The target is bacterial Endonuclease V.

Target sequence: MKLVLDVHYRDDDFAKVAGILFQEWESDAVEATLVKTIPQIAPYEPGSFFKRELPCLLELIHDIDHPLETIVIDGFVTLGQDQRPGLGAHLFHQLNEQIPVIGVAKSRFANTPDETRIYRGESQNPLYVTSLGISLSEAKCKITTMHGAFRFPTLLKRVDQICRADDEITET

Starting nanobody, numbered sequentially along the chain: QVQLQESGGGLVQAGGSLRLSCAASGSNFRILDMTWYRQAPGKQREWVATMYGLDLAYYASSVEGRFTLSRDNAKNTVYLQMNSLKPEDTAVYYCNLRRKGEDYWGQGTQVTVSS

Structure prediction before any mutation:
Amino acid sequence: MKLVLDVHYRDDDFAKVAGILFQEWESDAVEATLVKTIPQIAPYEPGSFFKRELPCLLELIHDIDHPLETIVIDGFVTLGQDQRPGLGAHLFHQLNEQIPVIGVAKSRFANTPDETRIYRGESQNPLYVTSLGISLSEAKCKITTMHGAFRFPTLLKRVDQICRADDEITET
Amino acid sequence: QVQLQESGGGLVQAGGSLRLSCAASGSNFRILDMTWYRQAPGKQREWVATMYGLDLAYYASSVEGRFTLSRDNAKNTVYLQMNSLKPEDTAVYYCNLRRKGEDYWGQGTQVTVSS
Repeated sequence: MKLVLDVHYRDDDFAKVAGILFQEWESDAVEATLVKTIPQIAPYEPGSFFKRELPCLLELIHDIDHPLETIVIDGFVTLGQDQRPGLGAHLFHQLNEQIPVIGVAKSRFANTPDETRIYRGESQNPLYVTSLGISLSEAKCKITTMHGAFRFPTLLKRVDQICRADDEITET
Repeated sequence: QVQLQESGGGLVQAGGSLRLSCAASGSNFRILDMTWYRQAPGKQREWVATMYGLDLAYYASSVEGRFTLSRDNAKNTVYLQMNSLKPEDTAVYYCNLRRKGEDYWGQGTQVTVSS
């Protein structure tokens, strides 16, 4: 089972975290959707942004009973040419390095290596792929083959839309 | 079913140390998230510390610098090392795990710090 994750913050007081479980990289078929509202998020700490988002991701992941082959996040696993730890690297560490993590970012981080770039559909604007627990070339291949005719994969766009939704938040 | 068991409480002099344990049993042990709460007589239960994943820990301001979380993955156990104990740390200490919207609690372990 593969998992895509995203988090959306609201008013610095809580976050909405969403996940989509799916079986095949090329498919848009959803096995399950998970949503959690986290009412007490950690305060922002300069240089430690991961300390706010990481608990939200971990709380959602810990509700999942299915074996996870790979986790995909919106953002970076490693940062820059010197590969400093990003959110995905911290997530990989907290999961005891047992589950590969792929990061997909829409915008460059300073000194993002050219080798991270992929192009999807007819877009001239790249996505930036980073990974731990899986080789970069394999991670880029998986993200490139994900469902969708556009720059951003269908399931990554869908999980982003779910965590940003304002209408009804019914968690029973 | 998740089951939690605390141990390691006792009586200690002010300035002393204790190590509490919270052992989890049951299915679905991917990574243990564990929270410690405490409750003194006649007071509300208060949050003490939380460990996420392997080593991401957060502490209440009243205990930060004195209490330290750690874990033993092989035993599914989270530890609370309590140093420089004060009389105001006297309470029943409970471990808690939240999963799928449900809270699981241990029975509690008494910590008593004498002057």

All structures and outcomes here are computed predictions, and none has been tested by experiment.

## Step 1: Y52R and K100L

With Y52R and K100L, the model predicts a far weaker interface. In the binder, Y52 of CDR2 rests against target P55 and hydrogen-bonds to E59, while K100 of CDR3 contacts target D63 and forms a salt bridge with D65. The variant cannot be placed reliably, so its contacts are unknown and neither change can be singled out. Both are dropped.

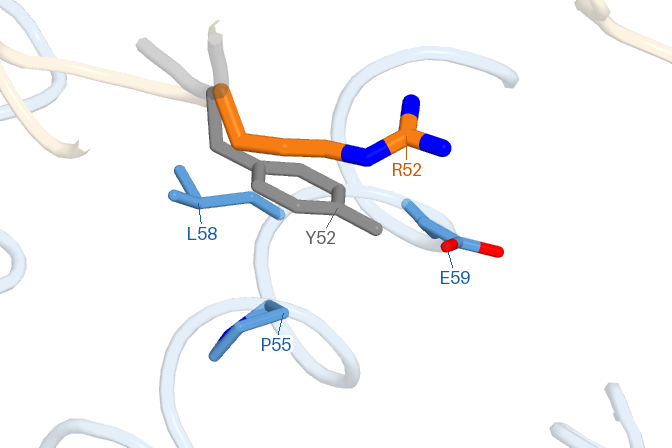
Y52R overlaid on the parent pose near target P55, L58 and E59, with the old side chain gray, the new one orange and target residues blue. Only one of the repeated predictions is pictured each time, with dashes for its possible hydrogen bonds; a bond that most other predictions lack is treated as absent in the text.

## Step 2: D33Q

If D33Q is introduced into CDR1, binding is expected to improve. Binder D33 hydrogen-bonds to target H62, which glutamine only grazes. Binder R98 gains a backbone hydrogen bond to H62, while R30 loses its bond to target I64 and D55 its packing against H93. These contacts do not clearly explain the gain, though shedding a negative charge near the target's acidic E59 and D63 may help. D33Q enters the parent sequence.

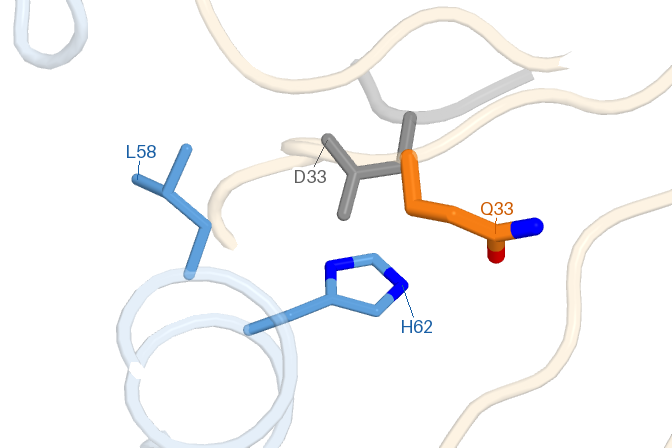
D33Q beside target L58 and H62.

## Step 3: R30I and R98N

Bearing R30I in CDR1 and R98N in CDR3, the binder is predicted to bind more strongly. Position 30 gives up a backbone hydrogen bond to target H62, while position 98 keeps its own. Binder Q33 now packs against H62, and R99 gains a bond to the target's I64 backbone. The loops may settle better without the two long arginines, but the credit cannot be divided. Both changes carry forward.

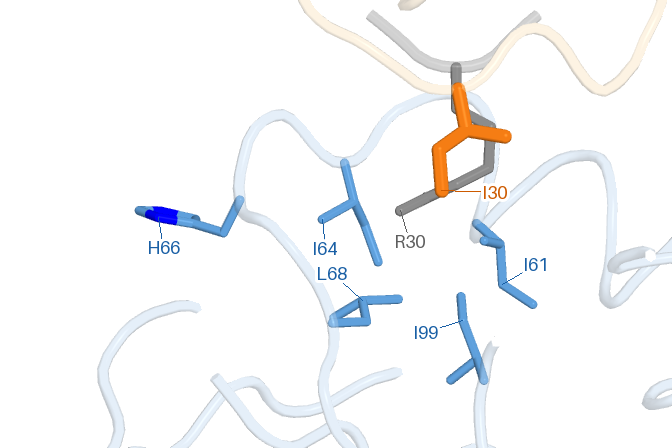
R30I with target I61, I64, H66, L68 and I99.

## Step 4: L32F and L54R

L32F with L54R sends predicted affinity sharply down. Binder L32 in CDR1 touches target I61, H62 and L95 and bonds to H62 through its backbone; phenylalanine keeps only the H62 packing. In CDR2, R54 retains the leucine's bonds to target Q94 and adds contact with H93. CDR3 also loses contacts with target H62, D63 and I64. The ring may fit poorly, although either change could be responsible. Neither is kept.

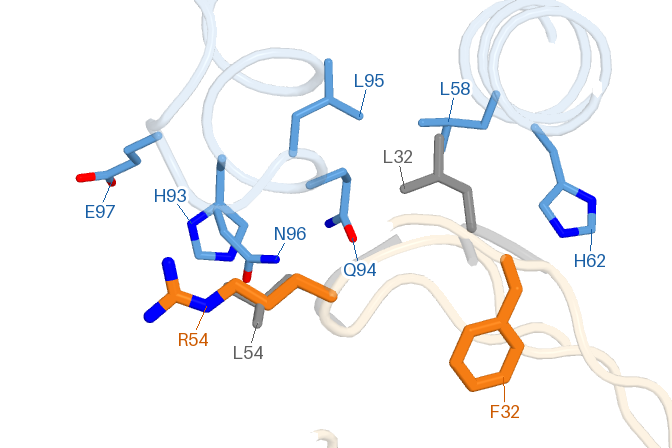
L32F and L54R among target L58, H62, H93, Q94, L95, N96 and E97.

## Step 5: L56F and R99G

The L56F and R99G variant's computed affinity appears far lower than that of the parent sequence. Binder L56 in CDR2 lies against target L54 and P55. R99 in CDR3 bonds to the backbone of target H62, D63 and I64 and pairs with D65. Glycine has no side chain for this work, but with no dependable pose the two effects cannot be separated. The pair is discarded.

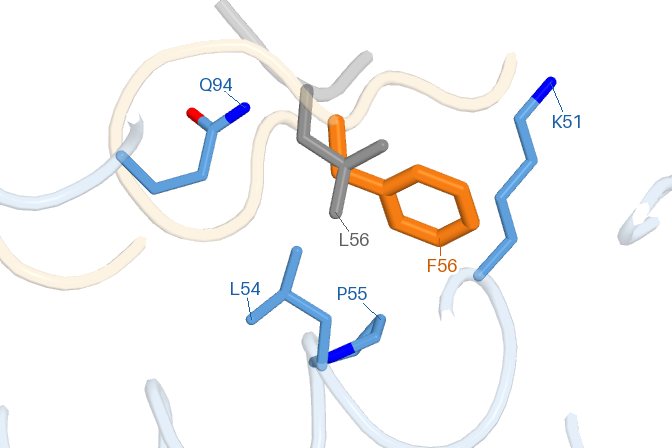
L56F overlaid on the parent pose near target K51, L54, P55 and Q94.

## Step 6: Y52R

With Y52R alone, the modelled interface is worse than that of the parent sequence. Arginine forms a salt bridge with target E59 but gives up the tyrosine's packing against P55, L58 and E59. Binder L56 and Y58 lose contacts too. A charge pair apparently cannot replace a broad ring lying on the helix, so Y52 stays.

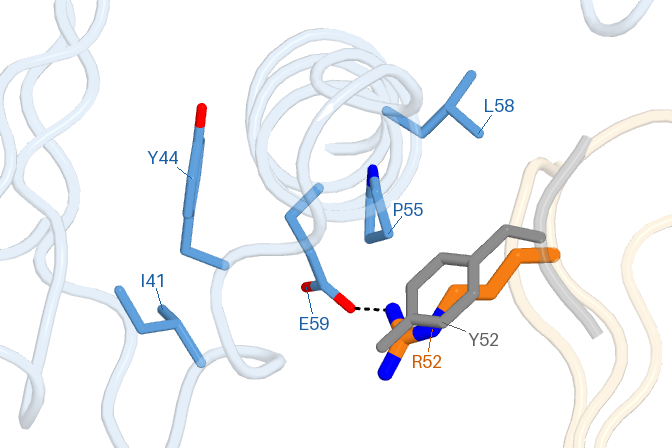
Y52R with target I41, Y44, P55, L58 and E59.

## Step 7: R99G

For R99G alone, the model predicts a much weaker interface. The bonds to the target's H62–I64 backbone and the D65 salt bridge disappear, leaving only faint contact with H62 and D63. This suggests that the arginine anchors CDR3, and its loss could be enough to account for step 5. R99 stays.

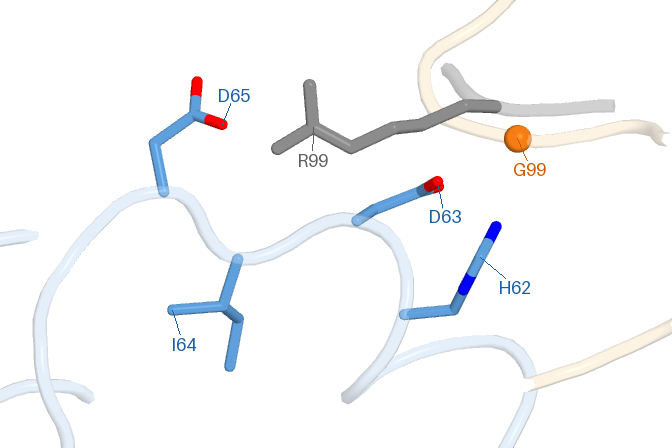
R99G facing target H62, D63, I64 and D65.

## Step 8: R99M and K100E

If R99M and K100E are introduced, binding is expected to weaken greatly. Both original CDR3 residues form salt bridges with target D65. The variant yields no trustworthy pose, but replacing two positive charges with a neutral and a negative one plausibly clashes with this acidic patch. Both changes are dropped.

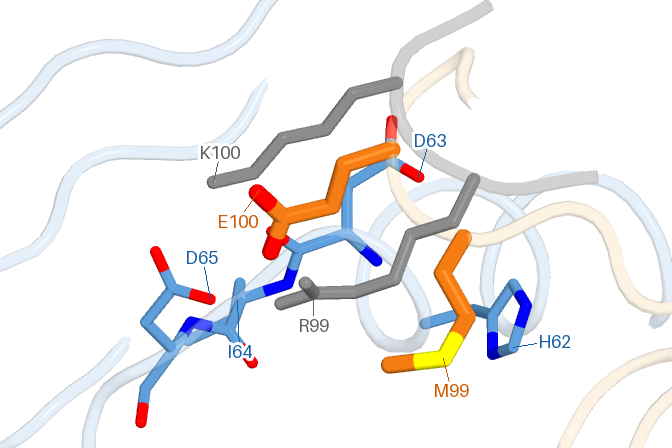
R99M and K100E overlaid on the parent pose near target H62, D63, I64 and D65.

## Step 9: I30M

Bearing I30M, the binder has about the same predicted strength. The CDR1 isoleucine only brushes target H62, and methionine adds a backbone hydrogen bond to it with no evident benefit. The parent sequence keeps I30.

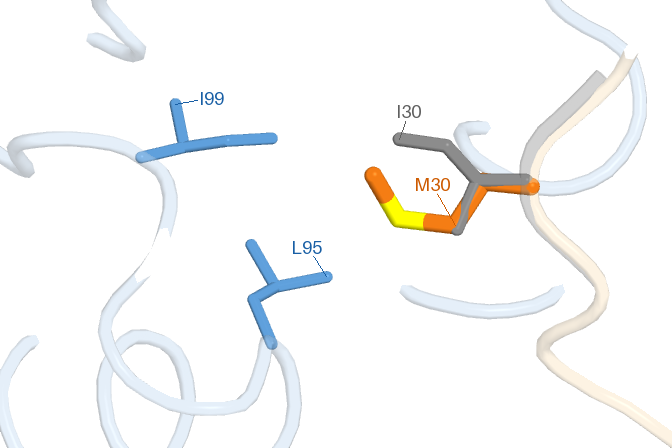
I30M near target L95 and I99.

## Step 10: I30V

I30V leaves predicted affinity essentially flat. Valine is as marginal to target H62 as isoleucine is. Together with step 9, this suggests that the size of a hydrophobic side chain matters little here. I30 stays.

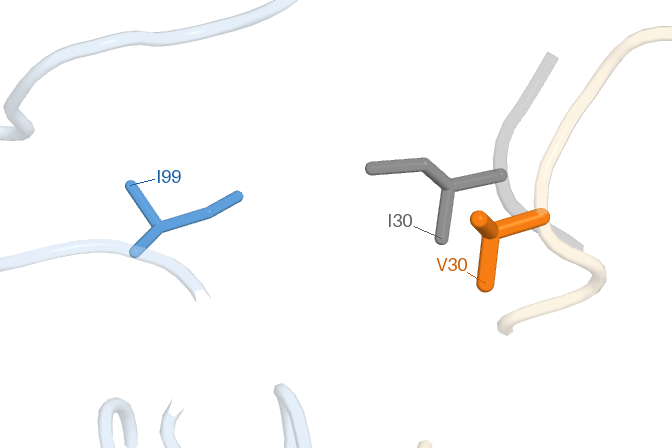
I30V near target I99.

## Step 11: L32N

The L32N variant's computed affinity appears lower than that of the parent sequence. Asparagine still touches target H62 but loses the backbone bond to it and the packing against I61 and L95. A polar amide probably suits these greasy neighbors poorly. Phenylalanine loses the same contacts in step 4, so shape may matter too. L32 stays.

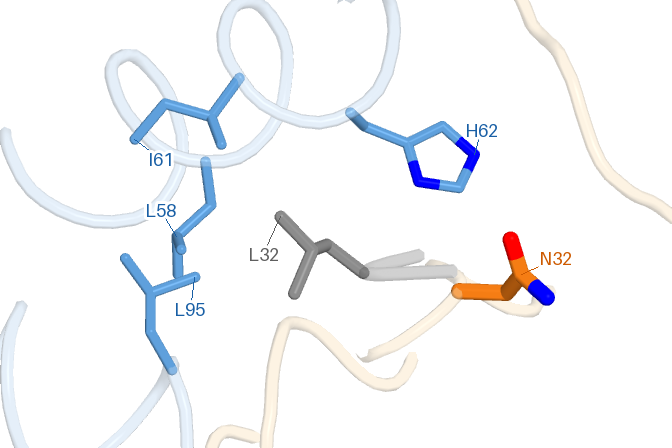
L32N among target L58, I61, H62 and L95.

## Step 12: D55L

With D55L in CDR2, the modelled interface is far worse. Aspartate hydrogen-bonds to target H93 and Q94, whereas leucine keeps only the backbone bond to Q94. Binder Y52 also loses its bond to target E59. The carboxylate likely holds the loop against this polar site, which a hydrocarbon cannot do. D55 stays.

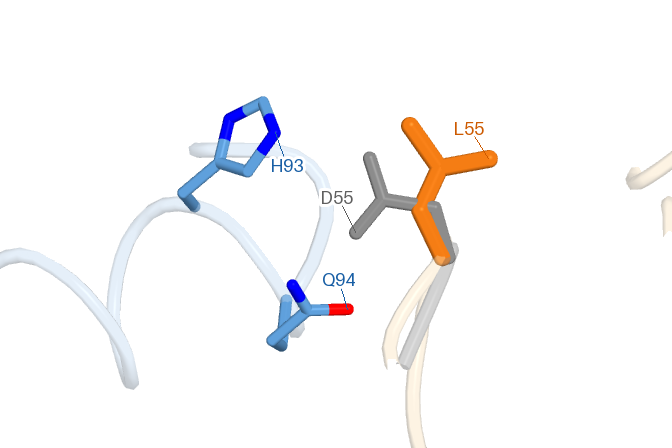
D55L beside target H93 and Q94.

## Step 13: Q33N

For Q33N, the model predicts an interface of similar strength. The shorter amide still packs against target H62 and adds packing and a hydrogen bond at L58. Elsewhere, binder Y52 loses its bond to target E59, N98 its bond to H62, and R99 its packing against D63. Gains and losses seem to cancel, and Q33 stays.

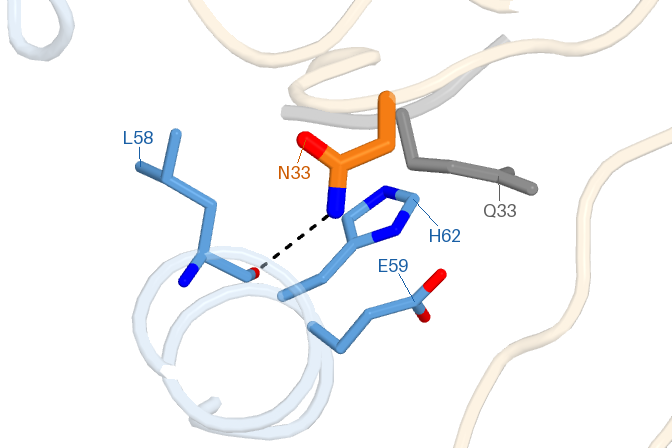
Q33N with target L58, E59 and H62.

## Step 14: I31F

If I31F is introduced into CDR1, binding is expected to weaken. Isoleucine hardly meets target H62, while phenylalanine reaches L95 and N96. However, neighboring binder L32 loses its hold on target I61 and H62, so the ring may gain its contacts by displacing more useful ones. I31 stays.

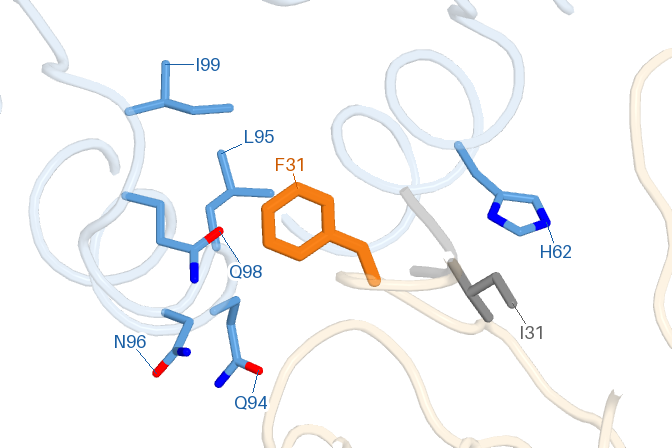
I31F with target H62, Q94, L95, N96, Q98 and I99.

## Step 15: L97F and R99F

Bearing L97F and R99F in CDR3, the binder is predicted to bind less strongly. F97 packs against target H62 as leucine does. F99 keeps contact with H62 and D63 but has none of arginine's hydrogen bonds or its D65 salt bridge. That loss is the likelier cause, though the changes are not separated. Neither is kept.

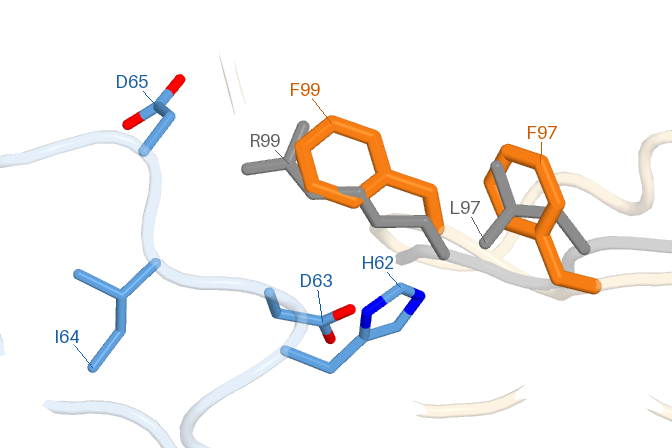
L97F and R99F facing target H62, D63, I64 and D65.

## What the target favors

The best design comes from step 3. It carries R30I, D33Q and R98N, and its predicted binding is far better than that of the starting nanobody.

Final sequence: QVQLQESGGGLVQAGGSLRLSCAASGSNFIILQMTWYRQAPGKQREWVATMYGLDLAYYASSVEGRFTLSRDNAKNTVYLQMNSLKPEDTAVYYCNLNRKGEDYWGQGTQVTVSS

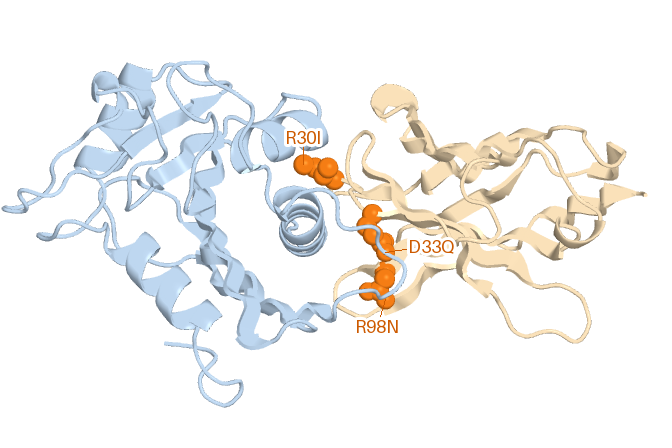
The final complex, with the target pale blue, the binder pale orange and side chains that differ from the start as orange spheres.

The predictions favor a binder that surrounds target H62 with CDR1 and CDR3. Leucine at binder position 32 reaches the hydrophobic I61 and L95, and a neutral amide is preferred over aspartate at 33. Arginine at 99 supplies backbone-directed hydrogen bonds and a salt bridge to target D65, which K100 also engages. In CDR2, tyrosine at 52 covers target P55, L58 and E59, while aspartate at 55 bonds to H93 and Q94.

Position 30 accepts isoleucine, valine or methionine. The predictions argue against stripping positive charge from 99 and 100, a bulky ring at 31, a polar amide at 32, arginine at 52 and a hydrophobic replacement at 55.